# Substitutions in a minibinder against a Phytophthora MYND-type domain-containing protein

The target was a MYND-type domain-containing protein from Phytophthora, possibly a single domain of it.

Target sequence: MEKNQQQQQQQATGEGPVGIAPCEHCGQPSHKRCSRCKAFSVCRQACMVAVWPKHQPDCDSVVNARKQINRRTLDVYDKYGVKEPPGRGSTMDVDKKLDFFLEMLKVHDLSSPENKDLTQSEKMLMNCCFNNTYRHAAGTFTASEFDTLKALMRAHQVGVSNQPPK

Starting binder sequence: MSRKNLTIDEVIEALMELYEELKKAAKEDSEKAEEIIDEAIEVLEDNSKSIGKKVSEWYVKQLEEARKESLDAAFAALDFAIFYLDFYGP

Predicted structure:
Amino acid sequence: MEKNQQQQQQQATGEGPVGIAPCEHCGQPSHKRCSRCKAFSVCRQACMVAVWPKHQPDCDSVVNARKQINRRTLDVYDKYGVKEPPGRGSTMDVDKKLDFFLEMLKVHDLSSPENKDLTQSEKMLMNCCFNNTYRHAAGTFTASEFDTLKALMRAHQVGVSNQPPK
Amino acid sequence: MSRKNLTIDEVIEALMELYEELKKAAKEDSEKAEEIIDEAIEVLEDNSKSIGKKVSEWYVKQLEEARKESLDAAFAALDFAIFYLDFYGP
Repeated sequence: MEKNQQQQQQQATGEGPVGIAPCEHCGQPSHKRCSRCKAFSVCRQACMVAVWPKHQPDCDSVVNARKQINRRTLDVYDKYGVKEPPGRGSTMDVDKKLDFFLEMLKVHDLSSPENKDLTQSEKMLMNCCFNNTYRHAAGTFTASEFDTLKALMRAHQVGVSNQPPK
Repeated sequence: MSRKNLTIDEVIEALMELYEELKKAAKEDSEKAEEIIDEAIEVLEDNSKSIGKKVSEWYVKQLEEARKESLDAAFAALDFAIFYLDFYGP
């Protein structure tokens, strides 16, 4: 039942933002987010109405990013014949699982050319999805298999944008 | 709390525990969430020898800046620190 409210506010696959943040209009602590983009803190309808002209361009960008992420995610699912990411008990061939997770990580990778010129809200969305995918992979593979995935990530330069500057 | 002299793997485990605690606190009580962020910063600072001084300073700075913006940003900053240590750590 708490899942219904979280589902309404947290519709993106593999995403779990939840925090209390200052309302972008009045500054009051709020658990609520814009119902369209799920990435913008607002405590009540009146505050949303007040900030909407300023918020709308970023909101539209985030909504479009979520749609594109979902479409690309489903394309990867279809390619591998799955309805959900494989779990630890999956009978999928290890090499196919490795390729699947590598492709899923690429969908969310800020280093990818397809993910350039993102707003801050879009970057946060991509990073959350990337890390959720990475952690799911860590729970799915044996330690040796996960080391192989990390080697593939390095070979394909996946996750490069998550390094501190030198 | 004395969370010093941890190996990189132990730092990762400590930060993952704090990440899960932060998820619980974020749903209920922002003051508890702030305490958890403080603890994460202490783990990073107290183990700079294991994780690298520049890495420690960078993620401490990212957490401090992120918490000023929102709890969601602090979640992301902690998540990035965990990813970096696990993927690029020595």

All structures and outcomes described here were computed, and none was verified by measurement.

## 1. Met16→Glu + Phe80→Asn

Binder Met16, on helix 1, had no lasting contact with the target, while Phe80, on helix 4, rested against target Asn127 and Asn162. With both substitutions in place, predicted binding rose, and this variant became the template for further changes.

Glu16 also lacked a steady partner, but Asn80 hydrogen-bonded to target Asn127 and Asn131. A small amide probably suited this polar patch better than a phenyl ring, although the pairing left each substitution's share unresolved.

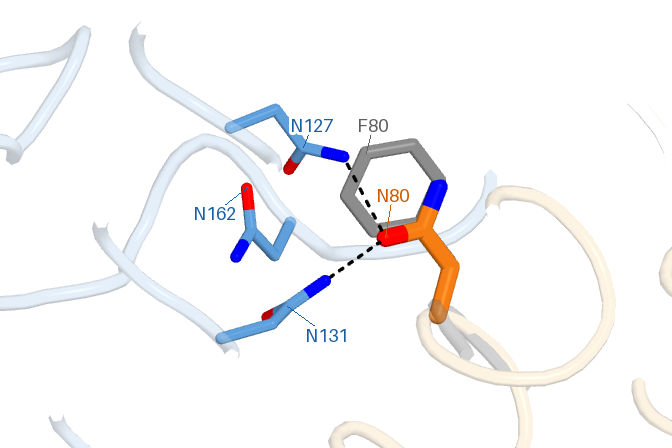
Phe80→Asn, with the old side chain in gray, the new one in orange, and target Asn127, Asn131 and Asn162 in blue. Throughout, dashed lines are the polar contacts of just the one model drawn; some don't hold up in repeat predictions, and the text doesn't count them.

## 2. Ala26→Val

Ala26, on binder helix 1, only grazed target Gly19 and His31. The model suggested that valine greatly enhanced recognition of the target, and the substitution was carried forward.

Val26 settled against target Gly19. Elsewhere, binder Lys27 met target Pro17, and binder Glu16 formed a salt bridge with target Arg135. The larger nonpolar side chain may have filled a gap beside the target loop and seated helix 1 more closely.

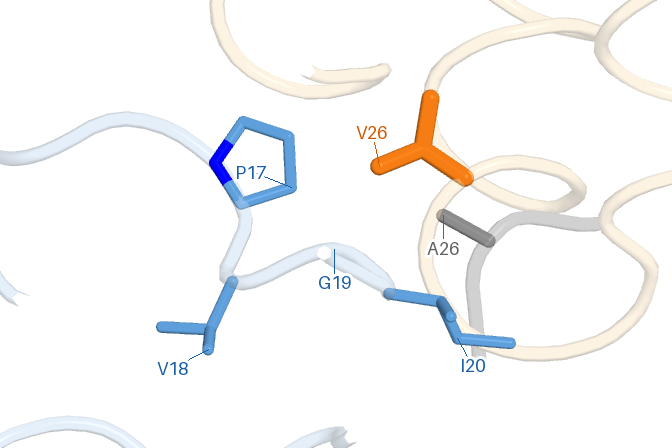
Ala26→Val beside target Pro17, Val18, Gly19 and Ile20.

## 3. Asn80→Tyr

In the template, Asn80 hydrogen-bonded to target Asn127 and Asn131. After the change to tyrosine, the binder showed a large loss in predicted affinity, so asparagine stayed.

Tyr80 lost those bonds and merely brushed target Asn131 and Ser161. Together with the original phenylalanine, this suggested that the site favored a compact polar group over an aromatic ring, even one bearing a hydroxyl.

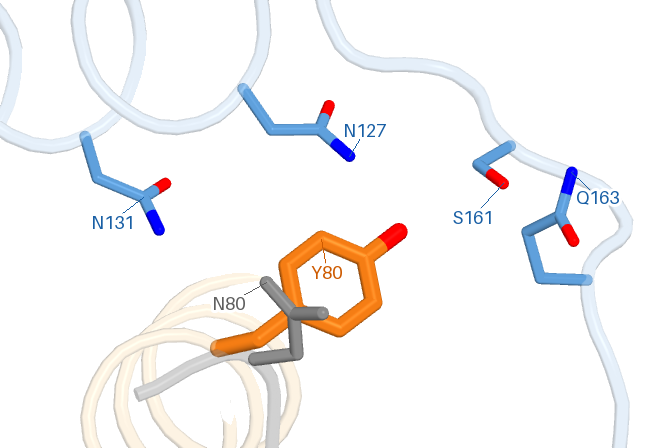
Asn80→Tyr with target Asn127, Asn131, Ser161 and Gln163.

## 4. Phe87→Val

Near the end of binder helix 4, Phe87 lay against target Tyr134, Lys150, Met153 and Arg154, its backbone hydrogen-bonded to that arginine. The valine variant was predicted to be a better binder and became the template.

Val87 kept all of this except the packing against Arg154. Binder Trp58 gained contact with target Gln163, binder Tyr59 bonded to the backbone of target Asn162, and binder Phe83 traded target Asn162 for Gly159. Meanwhile, binder Asp86 stopped packing against target Tyr134, and binder Tyr88 lost its bond to the backbone of target Gly159. The smaller side chain perhaps let the surrounding interface settle into a better fit.

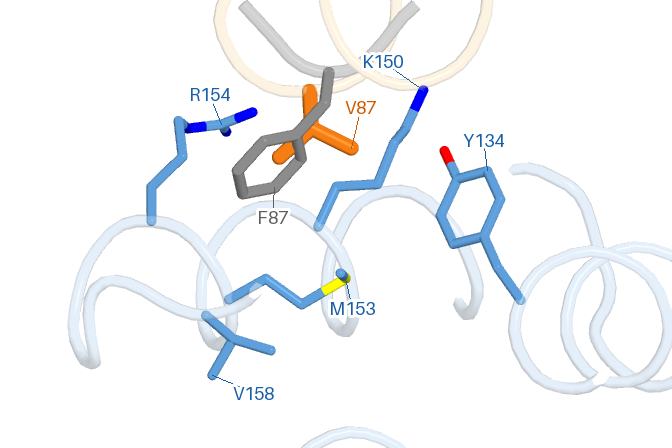
Phe87→Val among target Tyr134, Lys150, Met153, Arg154 and Val158.

## 5. Asp72→Asn

Asp72, early in binder helix 4, touched target Val18 and Gly19, hydrogen-bonded to the Gly19 backbone and formed a salt bridge with target Arg33. Between the template and the asparagine variant, the better predicted binder was the template, which was retained.

Asn72 lay against target Pro17 and Val18 and bonded to the Val18 backbone. The salt bridge disappeared, and binder Val26 and Lys27 both left target Pro17. Since asparagine is nearly the same shape as aspartate, the missing charge was the likely cause.

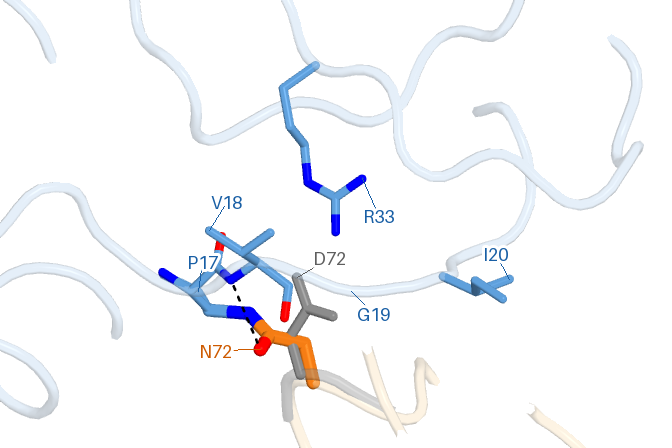
Asp72→Asn with target Pro17, Val18, Gly19, Ile20 and Arg33.

## 6. Tyr19→Leu + Asp72→Asn

Tyr19, on binder helix 1, leaned on target Arg135, while binder Asp72 engaged target Val18, Gly19 and Arg33. Predicted affinity for the double variant went down, and neither substitution was kept.

Leu19 scarcely reached the arginine, and Asn72 made only glancing contact with target Pro17, Gly19 and Arg33. Binder Lys23 and Val26 also came away from target Pro17. Asp72→Asn had already been unfavorable alone, so this comparison could not establish what the leucine cost.

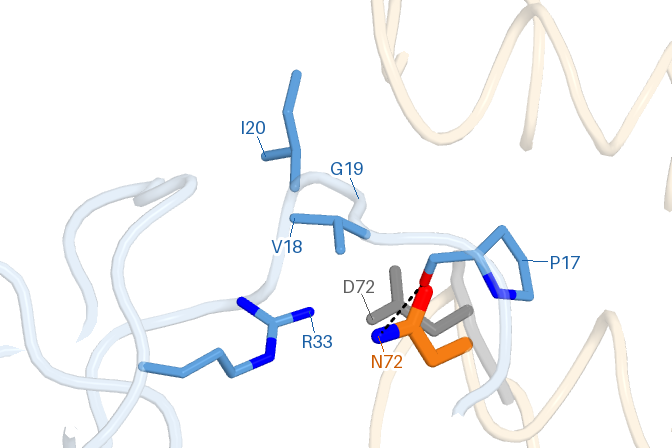
The Asp72→Asn substitution of this pair, with target Pro17, Val18, Gly19, Ile20 and Arg33.

## 7. Val26→Ile + Asp86→Phe

In the template, Val26 sat against target Pro17, and Asp86, on helix 4, made a hydrogen bond to target Tyr134 and a salt bridge to target Lys150. With both replaced, modelled binding fell sharply, and the template stood.

Ile26 touched target Pro17 and Val18. Phe86 met target Phe146 and bonded to Lys150 through its own backbone, but lacked the carboxylate's interactions. Binder Tyr88 left target Val158 and Val160, although binder Asp29 reached target Ile20 and binder Asp79 bonded to target Asn131. Losing the polar contacts at position 86 plausibly hurt, but the isoleucine could have contributed too.

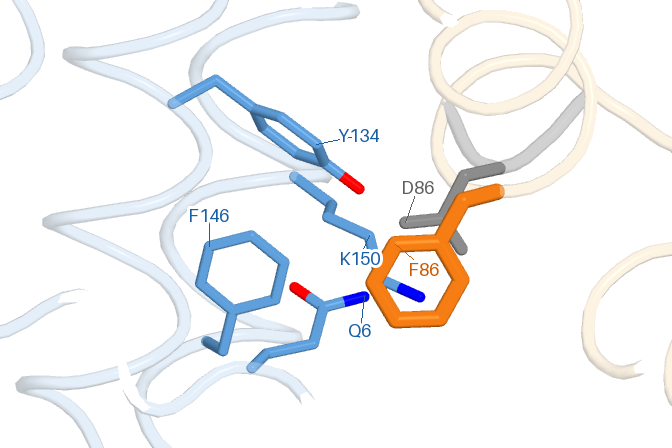
Asp86→Phe with target Gln6, Tyr134, Phe146 and Lys150.

## 8. Tyr19→Lys

Binder Tyr19 lay against target Arg135. The model suggested that lysine here hindered recognition of the target, so tyrosine remained.

Lys19 placed a positive charge close to the positively charged arginine. An aromatic ring can pair well with a guanidinium group, so the substitution probably exchanged favorable packing for repulsion. New contacts from binder Val26 to target Gly19 and the Ile20 backbone apparently did not compensate.

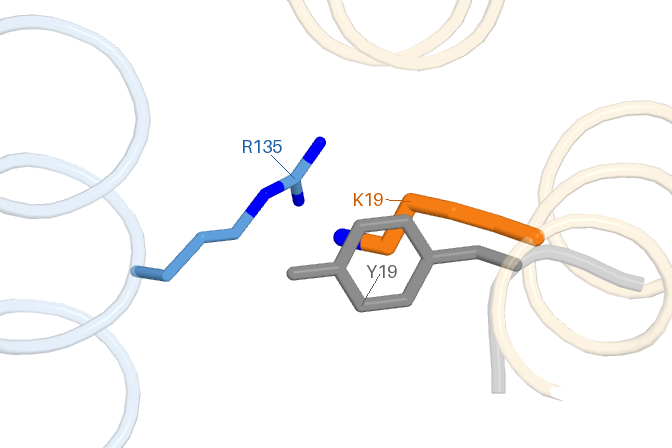
Tyr19→Lys beside target Arg135.

## 9. Leu71→Glu

At the start of binder helix 4, Leu71 shared a backbone-to-backbone hydrogen bond with target Ile20. After the change to glutamate, computed affinity was roughly on a par with the template's, and leucine was kept.

Glu71 preserved that bond, added hydrogen bonding to the Ile20 backbone and nestled against target Gly19 and Ile20. The backbone of binder Val26 also bonded to target His31. These additions brought no evident benefit, perhaps because stripping water from a carboxylate offset them.

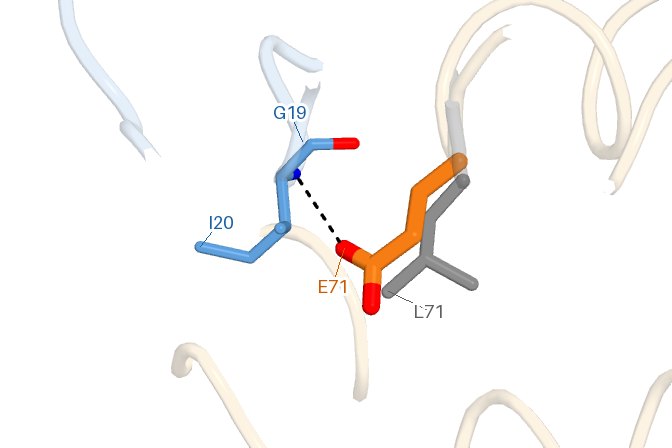
Leu71→Glu beside target Gly19 and Ile20.

## 10. Ala76→Val

Ala76, on binder helix 4, was only just within reach of target Asn127 and Asn131. Neither the template nor the valine variant emerged as the better predicted binder, so alanine stayed.

Val76 fitted against target Met124 and Asn127. Binder Val26 gained a main-chain hydrogen bond with target Ile20, while binder Asp72 lost contact with target Val18. There seemed to be room for a slightly larger side chain, but little reward for filling it.

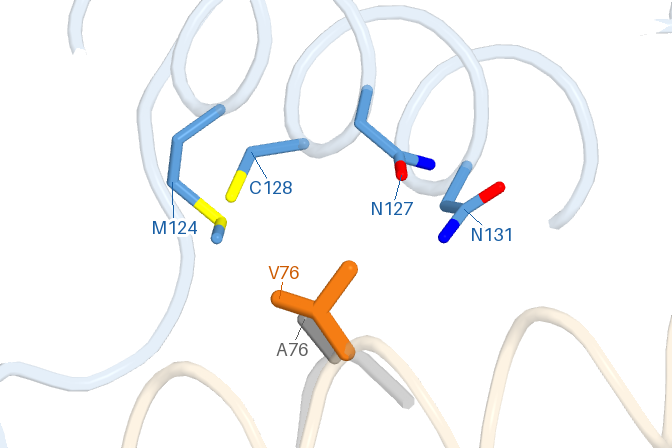
Ala76→Val with target Met124, Asn127, Cys128 and Asn131.

## 11. Asp79→Asn

Midway along binder helix 4, Asp79 rested on target Asn131 and formed a salt bridge with target Arg135. Predicted affinity for the asparagine variant stayed about the same, and the template was unchanged.

Asn79 kept the packing and replaced the salt bridge with a hydrogen bond to the same arginine. A neutral polar partner apparently sufficed here, in contrast to binder position 72.

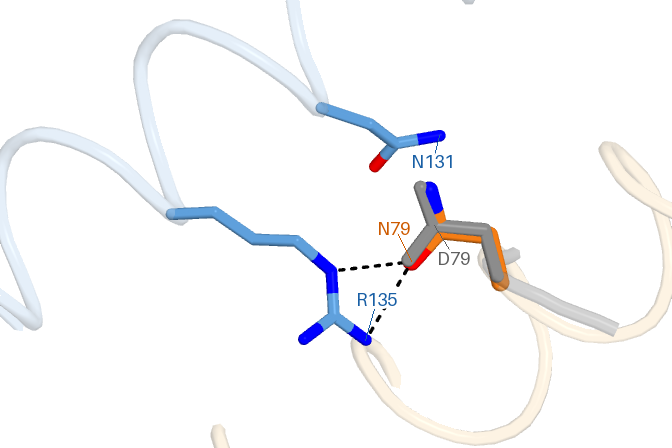
Asp79→Asn with target Asn131 and Arg135.

## 12. Asp79→Ile

The same binder aspartate, lying against target Asn131 and paired with target Arg135, was next exchanged for a nonpolar residue. With isoleucine in place, predicted binding fell, and the substitution was dropped.

Ile79 still touched Asn131 but offered the arginine no polar partner. Read alongside the asparagine variant, this implied that a polar link to target Arg135 mattered, whether charged or neutral.

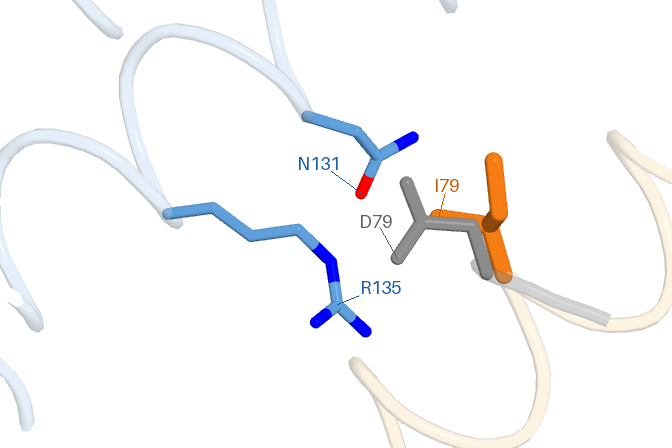
Asp79→Ile with target Asn131 and Arg135.

## 13. Trp58→Met

Trp58, on binder helix 3, spread across target Gln163, Pro164 and Pro165 and hydrogen-bonded to the backbone of target Asn162. The model suggested that methionine severely hindered recognition, so tryptophan was retained.

Met58 only skimmed target Pro165 and Lys166. Binder Tyr59 lost its bond to target Asn162 and binder Tyr84 left target Pro164, although binder Tyr88 picked up target Gln157. The indole, with its broad face for prolines and its hydrogen-bond donor, probably held the target's C-terminal stretch in place for its neighbors too.

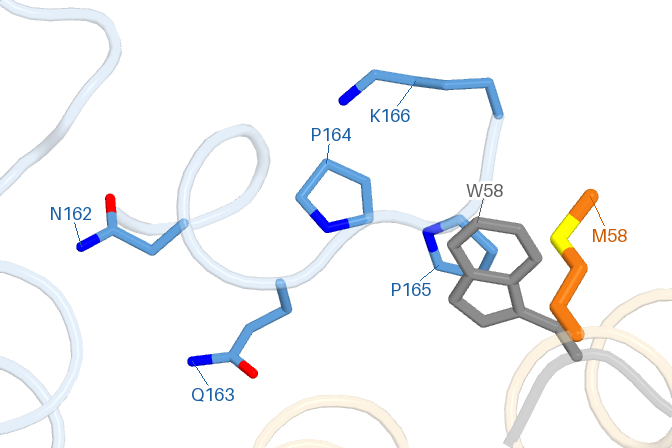
Trp58→Met along target Asn162, Gln163, Pro164, Pro165 and Lys166.

## 14. Tyr19→Leu

Binder Tyr19, which rested on target Arg135, was now changed to leucine on its own. The variant showed a loss in predicted affinity relative to the template and was set aside.

Leu19 hardly contacted the arginine, and binder Lys23 slipped off target Pro17. Because uncharged leucine was unfavorable as well as lysine, the reach and flat surface of the ring seemed valuable in themselves.

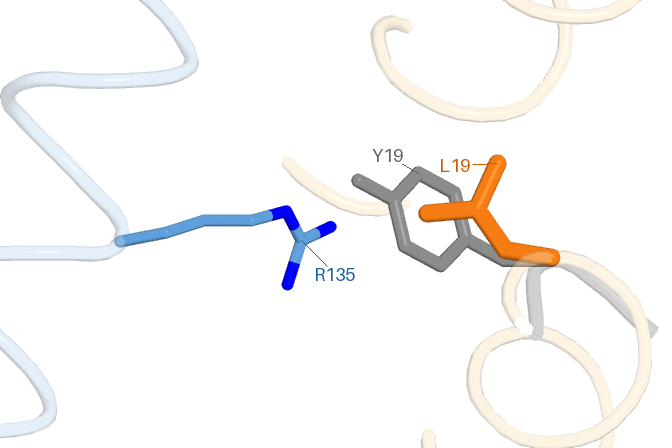
Tyr19→Leu beside target Arg135.

## 15. Asp86→Tyr

Binder Asp86 hydrogen-bonded to target Tyr134 and paired with the charge of target Lys150. The tyrosine variant was predicted to be a worse binder, and aspartate stayed.

Tyr86 lay against target Tyr134 and Phe146 without either polar interaction. Binder Tyr88 lost target Val158, while binder Val26 gained contacts with target Gly19 and the Ile20 backbone. As in the variant containing Phe86, aromatic packing appeared to be a poor exchange for the carboxylate.

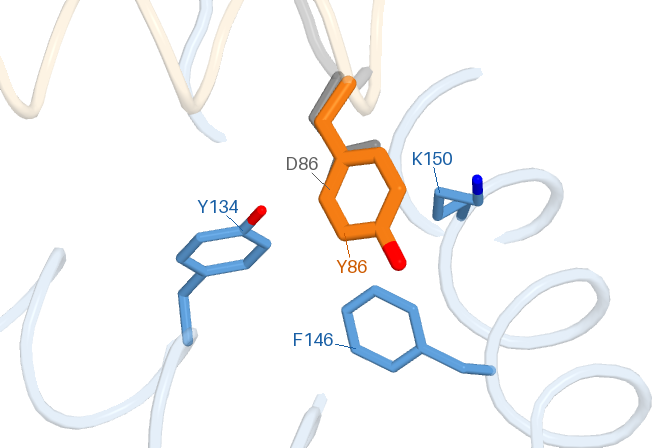
Asp86→Tyr with target Tyr134, Phe146 and Lys150.

## The resulting design and the target's preferences

The best design was variant 4, which carried Met16→Glu + Ala26→Val + Phe80→Asn + Phe87→Val. It ranked far above the starting binder, and its interface was predicted with confidence.

Final binder sequence: MSRKNLTIDEVIEALEELYEELKKAVKEDSEKAEEIIDEAIEVLEDNSKSIGKKVSEWYVKQLEEARKESLDAAFAALDNAIFYLDVYGP

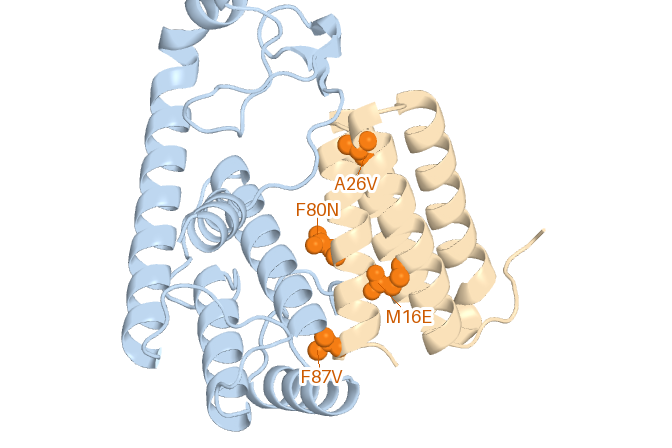
The whole final complex, with the target in pale blue, the binder in pale orange and the side chains that differ from the start as orange spheres.

Along binder helix 4, the predictions favored compact polar side chains facing polar target residues: a negative charge at 72 for Arg33, aspartate or asparagine at 79 for Arg135, asparagine at 80 for Asn127 and Asn131, and aspartate at 86 for Tyr134 and Lys150. They preferred valine over alanine at binder position 26, beside the target's Pro17 loop, and over phenylalanine at 87. Aromatic rings were favored at binder Trp58, against the target's C-terminal prolines, and at binder Tyr19, against target Arg135.

The predictions argued against aromatics at binder positions 80 and 86, neutralizing 72, a nonpolar residue at 79, and giving up the ring at 19 or 58. Glutamate at 71 and valine at 76 were tolerated, but their extra contacts left expected affinity about level.